# Refining a minibinder against arsenate reductase

The binder covers a mostly helical patch of arsenate reductase from Pseudomonadota. Small and aliphatic side chains line one part of this surface, arginines and lysine crowd the neighbouring loops and the start of the helix, and a proline-rich corner lies to one side.

Target sequence: MKPVIVFHNPRCSKSRQALALLDSRSIQYKTFLYLENEISYKDFVRILGLLKIKPRDILRVKEKEYLENNLNDMDLTDEEIIKILLKNRKLIERPIAIKGEKAVIARPPEKVFQVL

Starting binder, a three-helix design of 74 residues: QNFLQNQNGGIRDLSGLSPAARRFVLFLRRLRQAGMISEAQETRHIREYLAVNDEGDDDDEAEDEAVLARLLAQ

Here is the predicted structure of the unmutated complex.
Amino acid sequence: MKPVIVFHNPRCSKSRQALALLDSRSIQYKTFLYLENEISYKDFVRILGLLKIKPRDILRVKEKEYLENNLNDMDLTDEEIIKILLKNRKLIERPIAIKGEKAVIARPPEKVFQVL
Amino acid sequence: QNFLQNQNGGIRDLSGLSPAARRFVLFLRRLRQAGMISEAQETRHIREYLAVNDEGDDDDEAEDEAVLARLLAQ
Repeated sequence: MKPVIVFHNPRCSKSRQALALLDSRSIQYKTFLYLENEISYKDFVRILGLLKIKPRDILRVKEKEYLENNLNDMDLTDEEIIKILLKNRKLIERPIAIKGEKAVIARPPEKVFQVL
Repeated sequence: QNFLQNQNGGIRDLSGLSPAARRFVLFLRRLRQAGMISEAQETRHIREYLAVNDEGDDDDEAEDEAVLARLLAQ
């Protein structure tokens, strides 16, 4: 049985709440500290595909890096946006829960159960 | 390490915690009181959170209350 992989930011309330909820149903999980570890372009494209969203849909628009990287420019391509996201991983919305071929952004945190 | 838990199963003193820490400790307390997590799990989550050296939590109080309301209605 593969554990749920949670792209975890310990500084994020929803990320912490998602882990506690997995515990509440005795679900095995592993955390991936994505702010401390790189994500390959290929893996990120796959994650976006599992989430069924476009790169712009995962952007945390209130982060200073959003304007610093000109992400308000609506003419940026998906590829350009992904490259910026991977260089500025704070921009990635969290938490992301992944199990097998299912992924969800657990906001609200109870959505974490959708990958089960 | 000293935990914030007290003898009656609640958090005895939340003073000295950041607003984000208070919200998370209270969230965990409510899950434990509802029987959703064990006391050991509650303690582990608190310990792991307090080991983080950053207070930059960007979630808001209204969203946290909505999460609790949905969970406790189950």

All structures and binding changes here are computational predictions, not experimental observations. Each variant is built on the running best, initially the starting binder, and compared with it. Mutations are always in the binder.

## 1. Q41Y

Gln41, in the binder's second helix, rests against the target's Asp23. The Q41Y variant is predicted to associate less readily than the running best.

Tyr41 adds a hydrogen bond to Asp23, but the binder shifts, and its Phe27, Met36 and Ile37 lose packing contacts. The bulky ring probably costs more in overall fit than its bond returns.

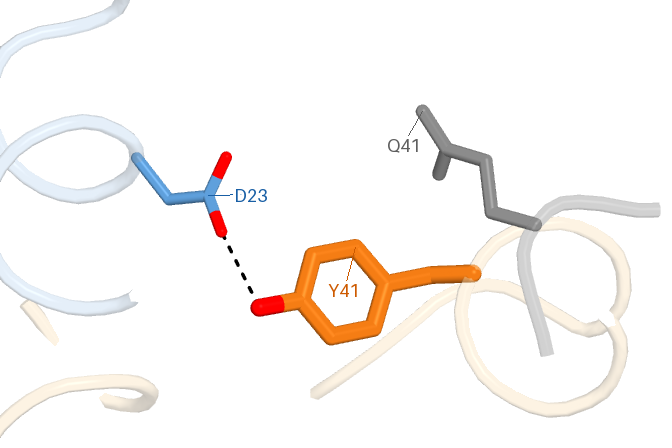
Q41Y beside the target's Asp23, with the old binder laid onto the new pose, the old side chain gray, the new one orange and target residues blue. Only one of the repeated predictions is pictured each time, with dashes for its possible hydrogen bonds; the text counts only contacts that most of the models share.

## 2. H45Y and V52I

In the second helix, His45 lies against the target's Leu19 and Ala20 and hydrogen-bonds to Asp23, while Val52 touches the target's Pro10. As a variant of the running best, H45Y/V52I is a much weaker binder in the prediction.

No reliable binding arrangement emerges. Both side chains grow, so crowding is plausible, but either could be responsible.

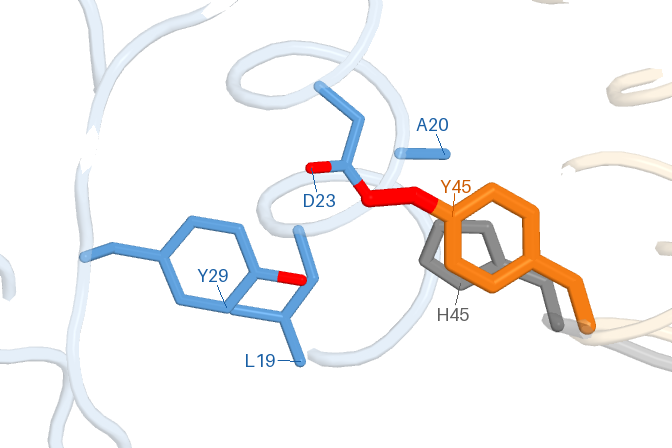
H45Y with the target's Leu19, Ala20, Asp23 and Tyr29.

## 3. L31F and V67L

Leu31, in the first helix, grazes the target's Ala20 and Leu21; Val67, in the third, meets its Pro109. If L31F and V67L are engineered into this binder, the target is expected to find it a looser partner.

Phe31 now presses on Ala20 and Leu21, and Leu67 additionally reaches the target's Gln17. However, the binder's Asp54 and Asp64 lose their salt bridges, suggesting that the extra bulk disturbs charge pairing elsewhere.

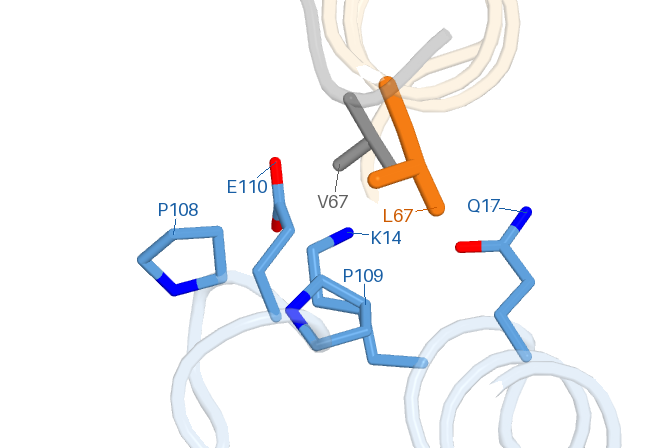
V67L with the target's Lys14, Gln17, Pro108, Pro109 and Glu110.

## 4. F27A, L31T and D64N

Phe27, in the first helix, covers the target's Gln17, and Leu31 makes only glancing contact. Asp64, in the third, hydrogen-bonds to the target's Ser13 and Gln17 and pairs with its Lys14. Binding-wise, the F27A/L31T/D64N variant is predicted to be severely impaired.

The complex cannot be modelled with confidence. Removing a ring, a leucine and a charge together may weaken both the interface and the binder's own fold.

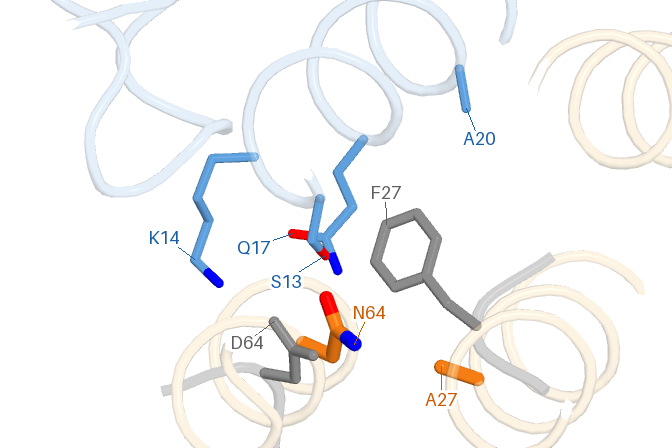
D64N and F27A, laid onto the earlier design's pose, with the target's Ser13, Lys14, Gln17 and Ala20.

## 5. D54E, D58L and D64N

Asp54 and Asp58, in the binder's acidic loop, form salt bridges, the former with the target's Arg11 and the latter with its Arg60 and Arg94. Asp64 pairs with the target's Lys14. The D54E/D58L/D64N variant is computed to associate less readily than the running best.

Glu54 only brushes Arg11, Leu58 finds no lasting partner, and Asn64 retains just a hydrogen bond to the target's Gln17. Lost charge pairing with this basic surface is the likely cause.

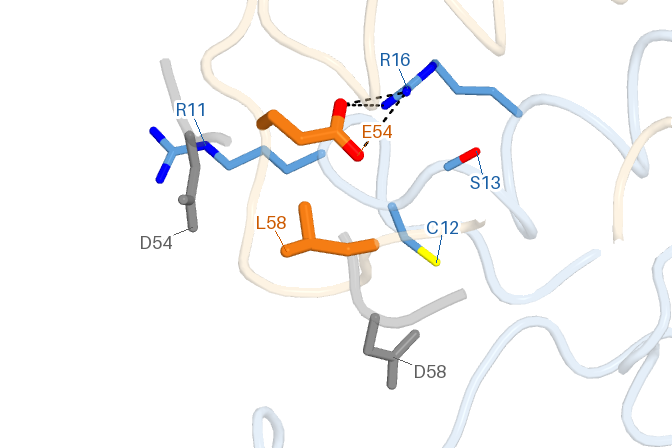
D58L and D54E with the target's Arg11, Cys12, Ser13 and Arg16, the old binder laid onto the new pose.

## 6. F24Y

Phe24, in the first helix, leans on the target's Arg16. Relative to the running best, F24Y is a weaker predicted binder.

Tyr24 keeps that contact, so the contacts offer no clear explanation. Its hydroxyl gains no hydrogen bond to the target and may be costly to take out of water.

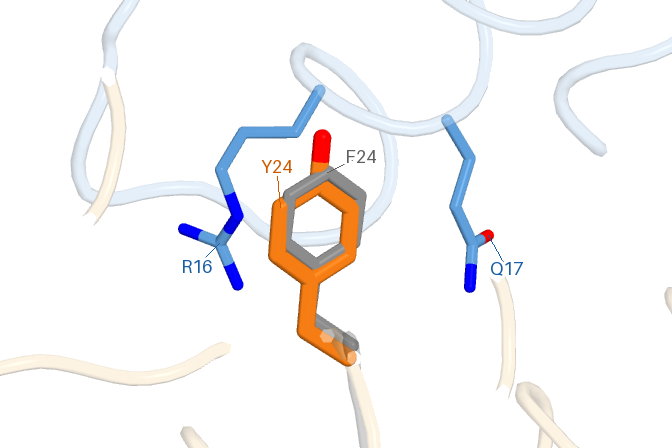
F24Y with the target's Arg16 and Gln17.

## 7. F24W, N53G and G56D

Phe24 contacts the target's Arg16. In the loop, Asn53 has no regular partner and Gly56 skims the target's Arg11. With F24W, N53G and G56D built in, the target is expected to find this binder a far tighter partner.

Trp24 spans the target's Arg16 and Gln17, and Asp56 forms a salt bridge with Arg16, although the binder's Asp54 loses its own bridge. Gly53 stays out of contact but may let the loop bend. A broad ring and a carboxylate both suit arginine, though their contributions cannot be separated. All three mutations enter the running best.

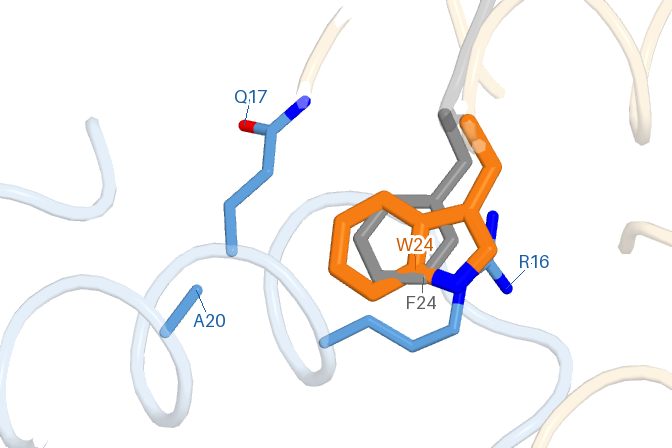
F24W with the target's Arg16, Gln17 and Ala20.

## 8. R44H, H45A and E63Q

Arg44, in the second helix, pairs with the target's Asp23 and hydrogen-bonds to its Tyr29. His45 also binds Asp23, and Glu63, in the third helix, lies along the target's Lys14. Predicted binding of the R44H/H45A/E63Q variant is greatly impaired.

His44 and Ala45 no longer hold the target, Gln63 scarcely reaches it, and the binder shifts. The shorter side chains probably release an anchor around Asp23.

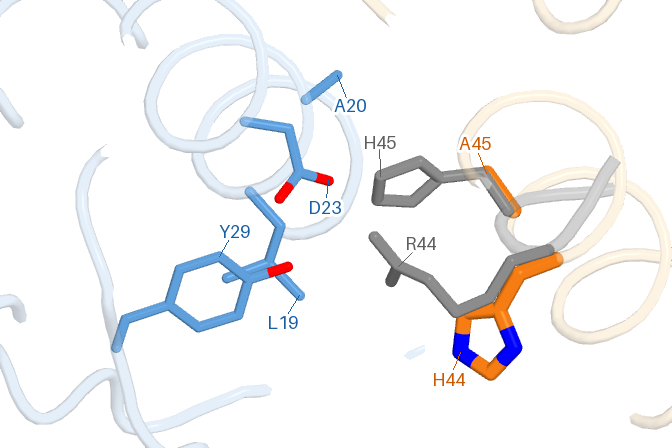
H45A and R44H with the target's Leu19, Ala20, Asp23 and Tyr29.

## 9. V52K and D64Y

Val52 sits on the target's Pro10, while Asp64 bonds to its Lys14 and Gln17. The V52K/D64Y variant is predicted to associate about as readily as the running best.

Lys52 keeps the Pro10 contact and adds a salt bridge to the target's Glu36 and a backbone hydrogen bond to its Arg11. Tyr64 lies on Gln17, but the bridges from binder positions 56 and 64 disappear. Gains and losses seem to cancel, and neither mutation is kept.

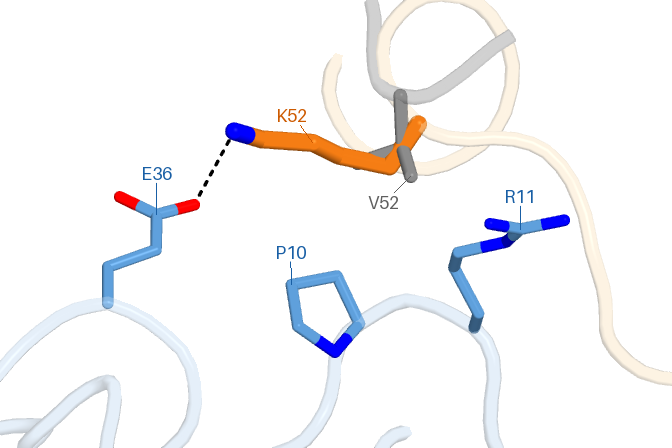
V52K with the target's Pro10, Arg11 and Glu36.

## 10. L31E and E55Q

Leu31 grazes the target's Ala20, and Glu55, in the loop, forms a salt bridge with its Arg11. As a variant of the running best, L31E/E55Q is computed to be a weaker binder.

Glu31 only skims the target's Ser24, and Gln55 nearly leaves Arg11. A charge in place of leucine may unsettle nearby packing, as the binder's His45 loses Ala20; the looser Arg11 contact could also contribute.

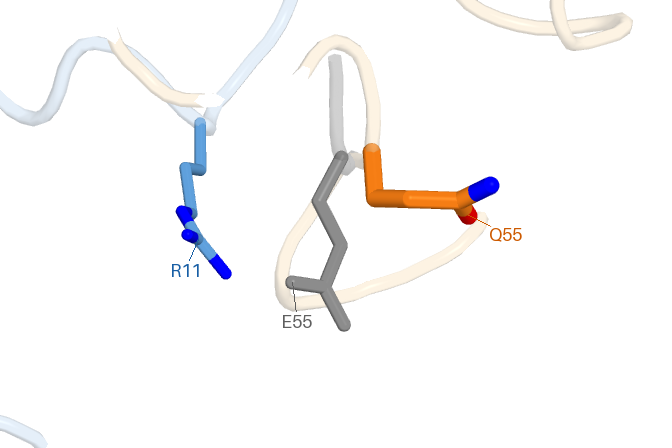
E55Q with the target's Arg11.

## 11. W24S, L31I and R44V

Trp24 covers the target's Arg16 and Gln17, Leu31 brushes its Ala20, and Arg44 holds its Asp23 and Tyr29. If W24S, L31I and R44V are introduced, the target is expected to find the binder a much looser partner.

Ser24 hydrogen-bonds to Arg16, Ile31 remains marginal, and Val44 loses contact. The binder's Asp56 also lets go of Arg16. A small hydroxyl probably cannot make up for a missing ring and broken salt bridges.

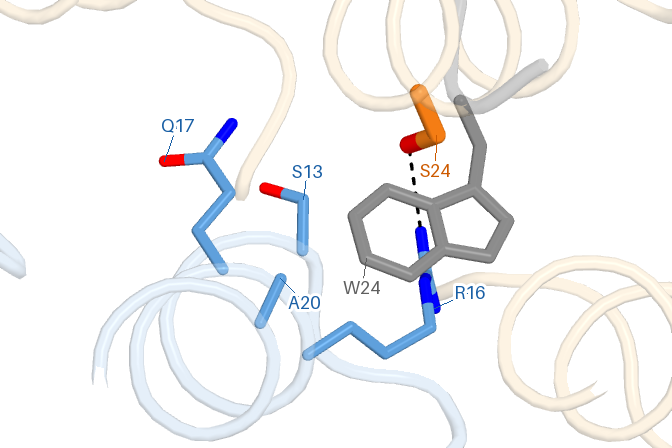
W24S with the target's Ser13, Arg16, Gln17 and Ala20.

## 12. F27L and D57E

Phe27 rests on the target's Gln17, while the loop's Asp57 engages its Asn9, Arg11 and Arg94. Binding-wise, the F27L/D57E variant is modelled as impaired.

Both replacements keep those partners, but the longer Glu57 comes close to the target's Glu63. Repulsion between these acids, or leucine's smaller surface against Gln17, could explain the decline.

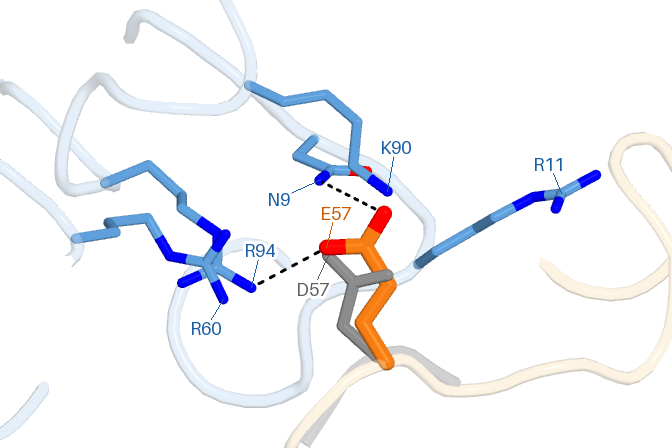
D57E with the target's Asn9, Arg11, Arg60, Lys90 and Arg94.

## 13. F27W

Phe27 lies against the target's Gln17. The F27W variant is predicted to associate more readily than the running best.

Trp27 has the same partner, so new contacts do not explain the gain. Its larger ring may cover the glutamine more fully, consistent with the poorer variants containing alanine or leucine here. F27W is carried forward.

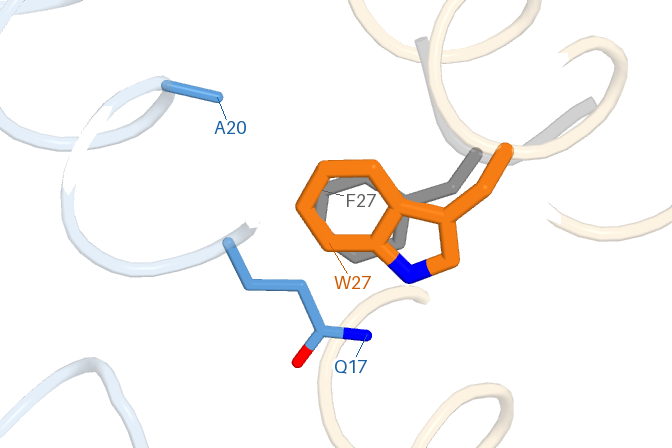
F27W with the target's Gln17 and Ala20.

## 14. W24Q and R70H

Trp24 spans the target's Arg16 and Gln17, and Arg70, in the third helix, pairs with its Glu110. Compared with the running best, W24Q/R70H is a far weaker predicted binder.

Gln24 touches the target's Ser13 and hydrogen-bonds to Gln17 but leaves Arg16. His70, shorter and mostly neutral, loses Glu110. As with serine, a polar group seems a poor substitute for the ring, although the lost salt bridge may matter too.

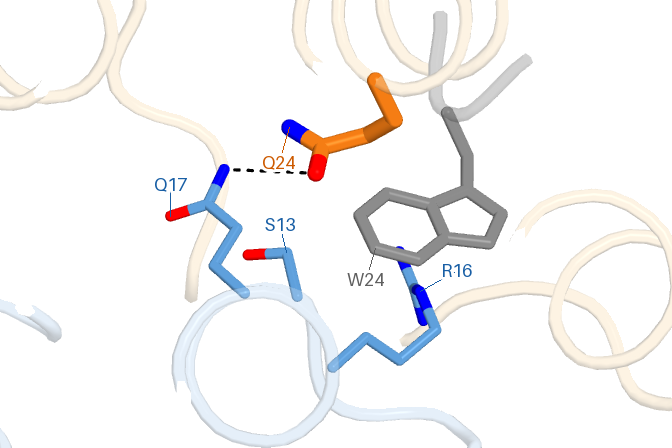
W24Q with the target's Ser13, Arg16 and Gln17.

## 15. E55A and D59E

In the loop, Glu55 pairs with the target's Arg11, while Asp59 contacts its Cys12, Ser13 and Arg94. With E55A and D59E in place, the target is expected to find the binder an essentially unchanged partner.

Ala55 nestles against Arg11, and Glu59 has no stable contact. Apparently neither original salt bridge is essential, perhaps because other loop acids remain nearby. The running best stays as it is.

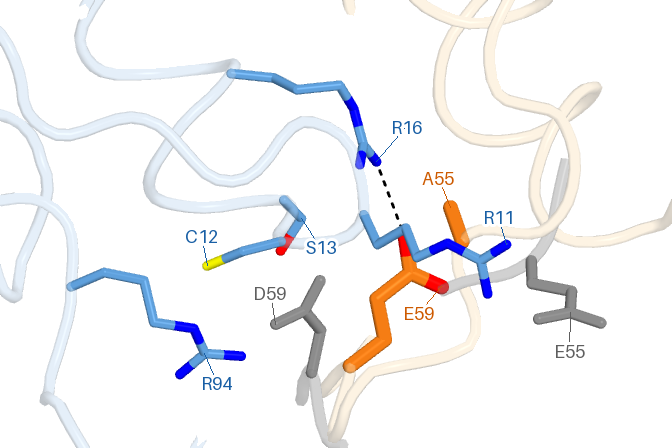
D59E and E55A with the target's Arg11, Cys12, Ser13, Arg16 and Arg94.

## 16. W27Y, L28I and E63A

Trp27 covers the target's Gln17, neighbouring Leu28 grazes its Ala20, and Glu63 lies along its Lys14. For the W27Y/L28I/E63A variant, computed binding is severely impaired.

Tyr27 and Ile28 keep the same partners, but Ala63 loses contact, and the binder's Val67 leaves the target's Pro109. A smaller ring, a β-branched residue within a helix and a missing acid could each contribute.

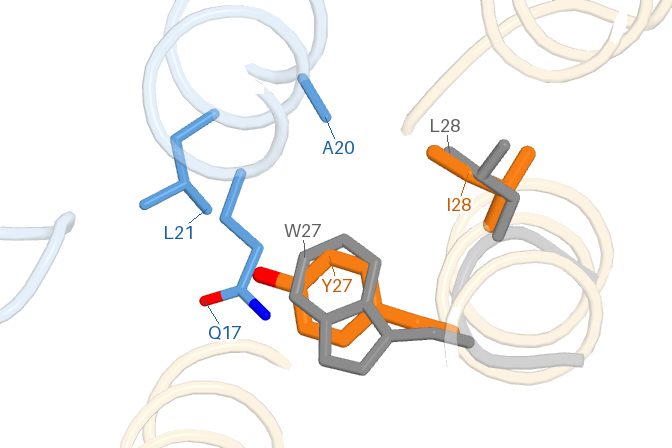
W27Y and L28I with the target's Gln17, Ala20 and Leu21.

## 17. E63A and D64P

Glu63 and Asp64 both meet the target's Lys14, and Asp64 also hydrogen-bonds to its Ser13 and Gln17. The E63A/D64P variant is predicted to associate less readily than the running best.

Ala63 is out of reach and Pro64 only brushes Gln17. Removing both acids near the lysine probably hurts, and proline may also distort the third helix.

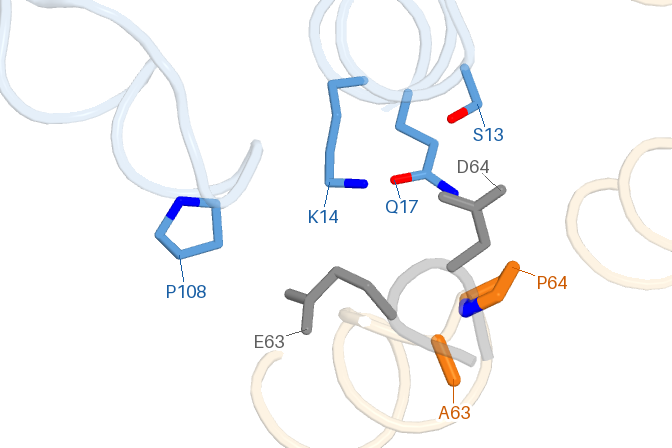
D64P and E63A with the target's Ser13, Lys14, Gln17 and Pro108.

## 18. V52A and E55I

Val52 touches the target's Pro10 and makes a backbone hydrogen bond to its Arg11, with which Glu55 forms a salt bridge. As a variant of the running best, V52A/E55I is predicted to be a stronger binder.

Ala52 keeps only the Pro10 contact, Ile55 lies against Arg11, and the binder's Ile37 gains contact with the target's Asp23. Arginine has a hydrocarbon stalk, and covering it may be worth more than an exposed salt bridge; alanine may also ease the fit. Both mutations are retained, with neither credited alone.

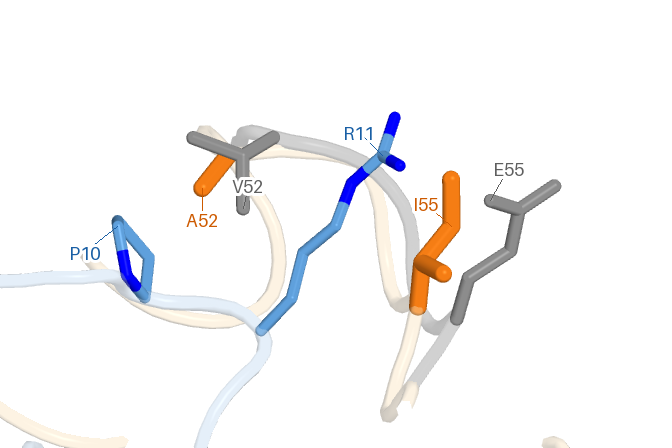
E55I and V52A with the target's Pro10 and Arg11.

## 19. D59N

In the current running best, the loop's Asp59 has no persistent target contact. If D59N is engineered in, the target is expected to find the binder much the same as a partner.

Asn59 is likewise unengaged, though the binder's Asp58 gains a hydrogen bond to the target's Ser13. As the variant containing D59E also suggests, this position seems tolerant. D59N is not adopted.

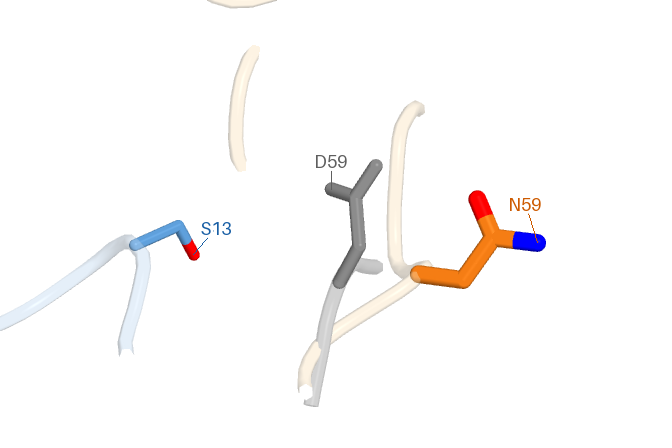
D59N with the target's Ser13.

## The best design

The best design is variant 18, carrying F24W, F27W, V52A, N53G, E55I and G56D. It is predicted to bind far better than the starting binder, with a confidently modelled interface.

Final sequence: QNFLQNQNGGIRDLSGLSPAARRWVLWLRRLRQAGMISEAQETRHIREYLAAGDIDDDDDEAEDEAVLARLLAQ

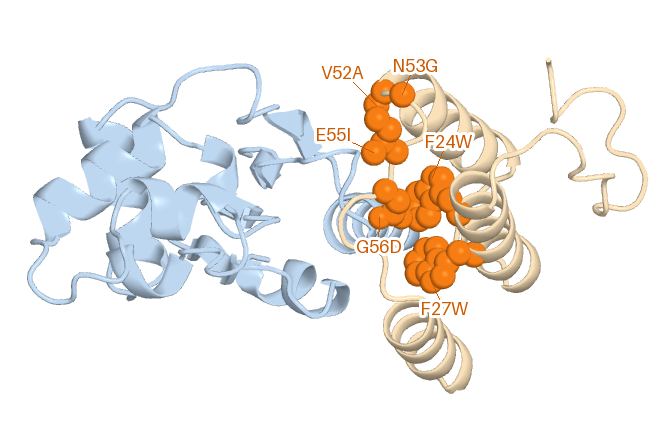
The final complex, with the target pale blue, the binder pale orange and side chains that differ from the start shown as orange spheres.

## What this target wants

The predictions favor broad aromatic rings at binder positions 24 and 27, over the target's Arg16 and Gln17. Tryptophan does best at both, though only F27W shows this in isolation.

They also favor keeping the binder's Arg44 and His45 at the target's Asp23, and Arg70 opposite its Glu110. The basic patch suits acids: the binder's Asp56, Asp57 and Asp58 face the target's Arg16, Arg11 and Arg94, respectively, and Glu63 and Asp64 face its Lys14. Nonpolar Ala52 and Ile55 together suit the target's Pro10 and Arg11, while the binder's Met36, Ile37, Val67 and Leu71 complete the packing.

The predictions argue against tyrosine at binder positions 24 and 41. With less certainty, since the mutations come in groups, they disfavor small or polar residues at 24, smaller ones at 27, replacing Leu31, Arg44 or His45, and stripping several acids at once. An added hydrogen bond is worth little if the surrounding fit suffers.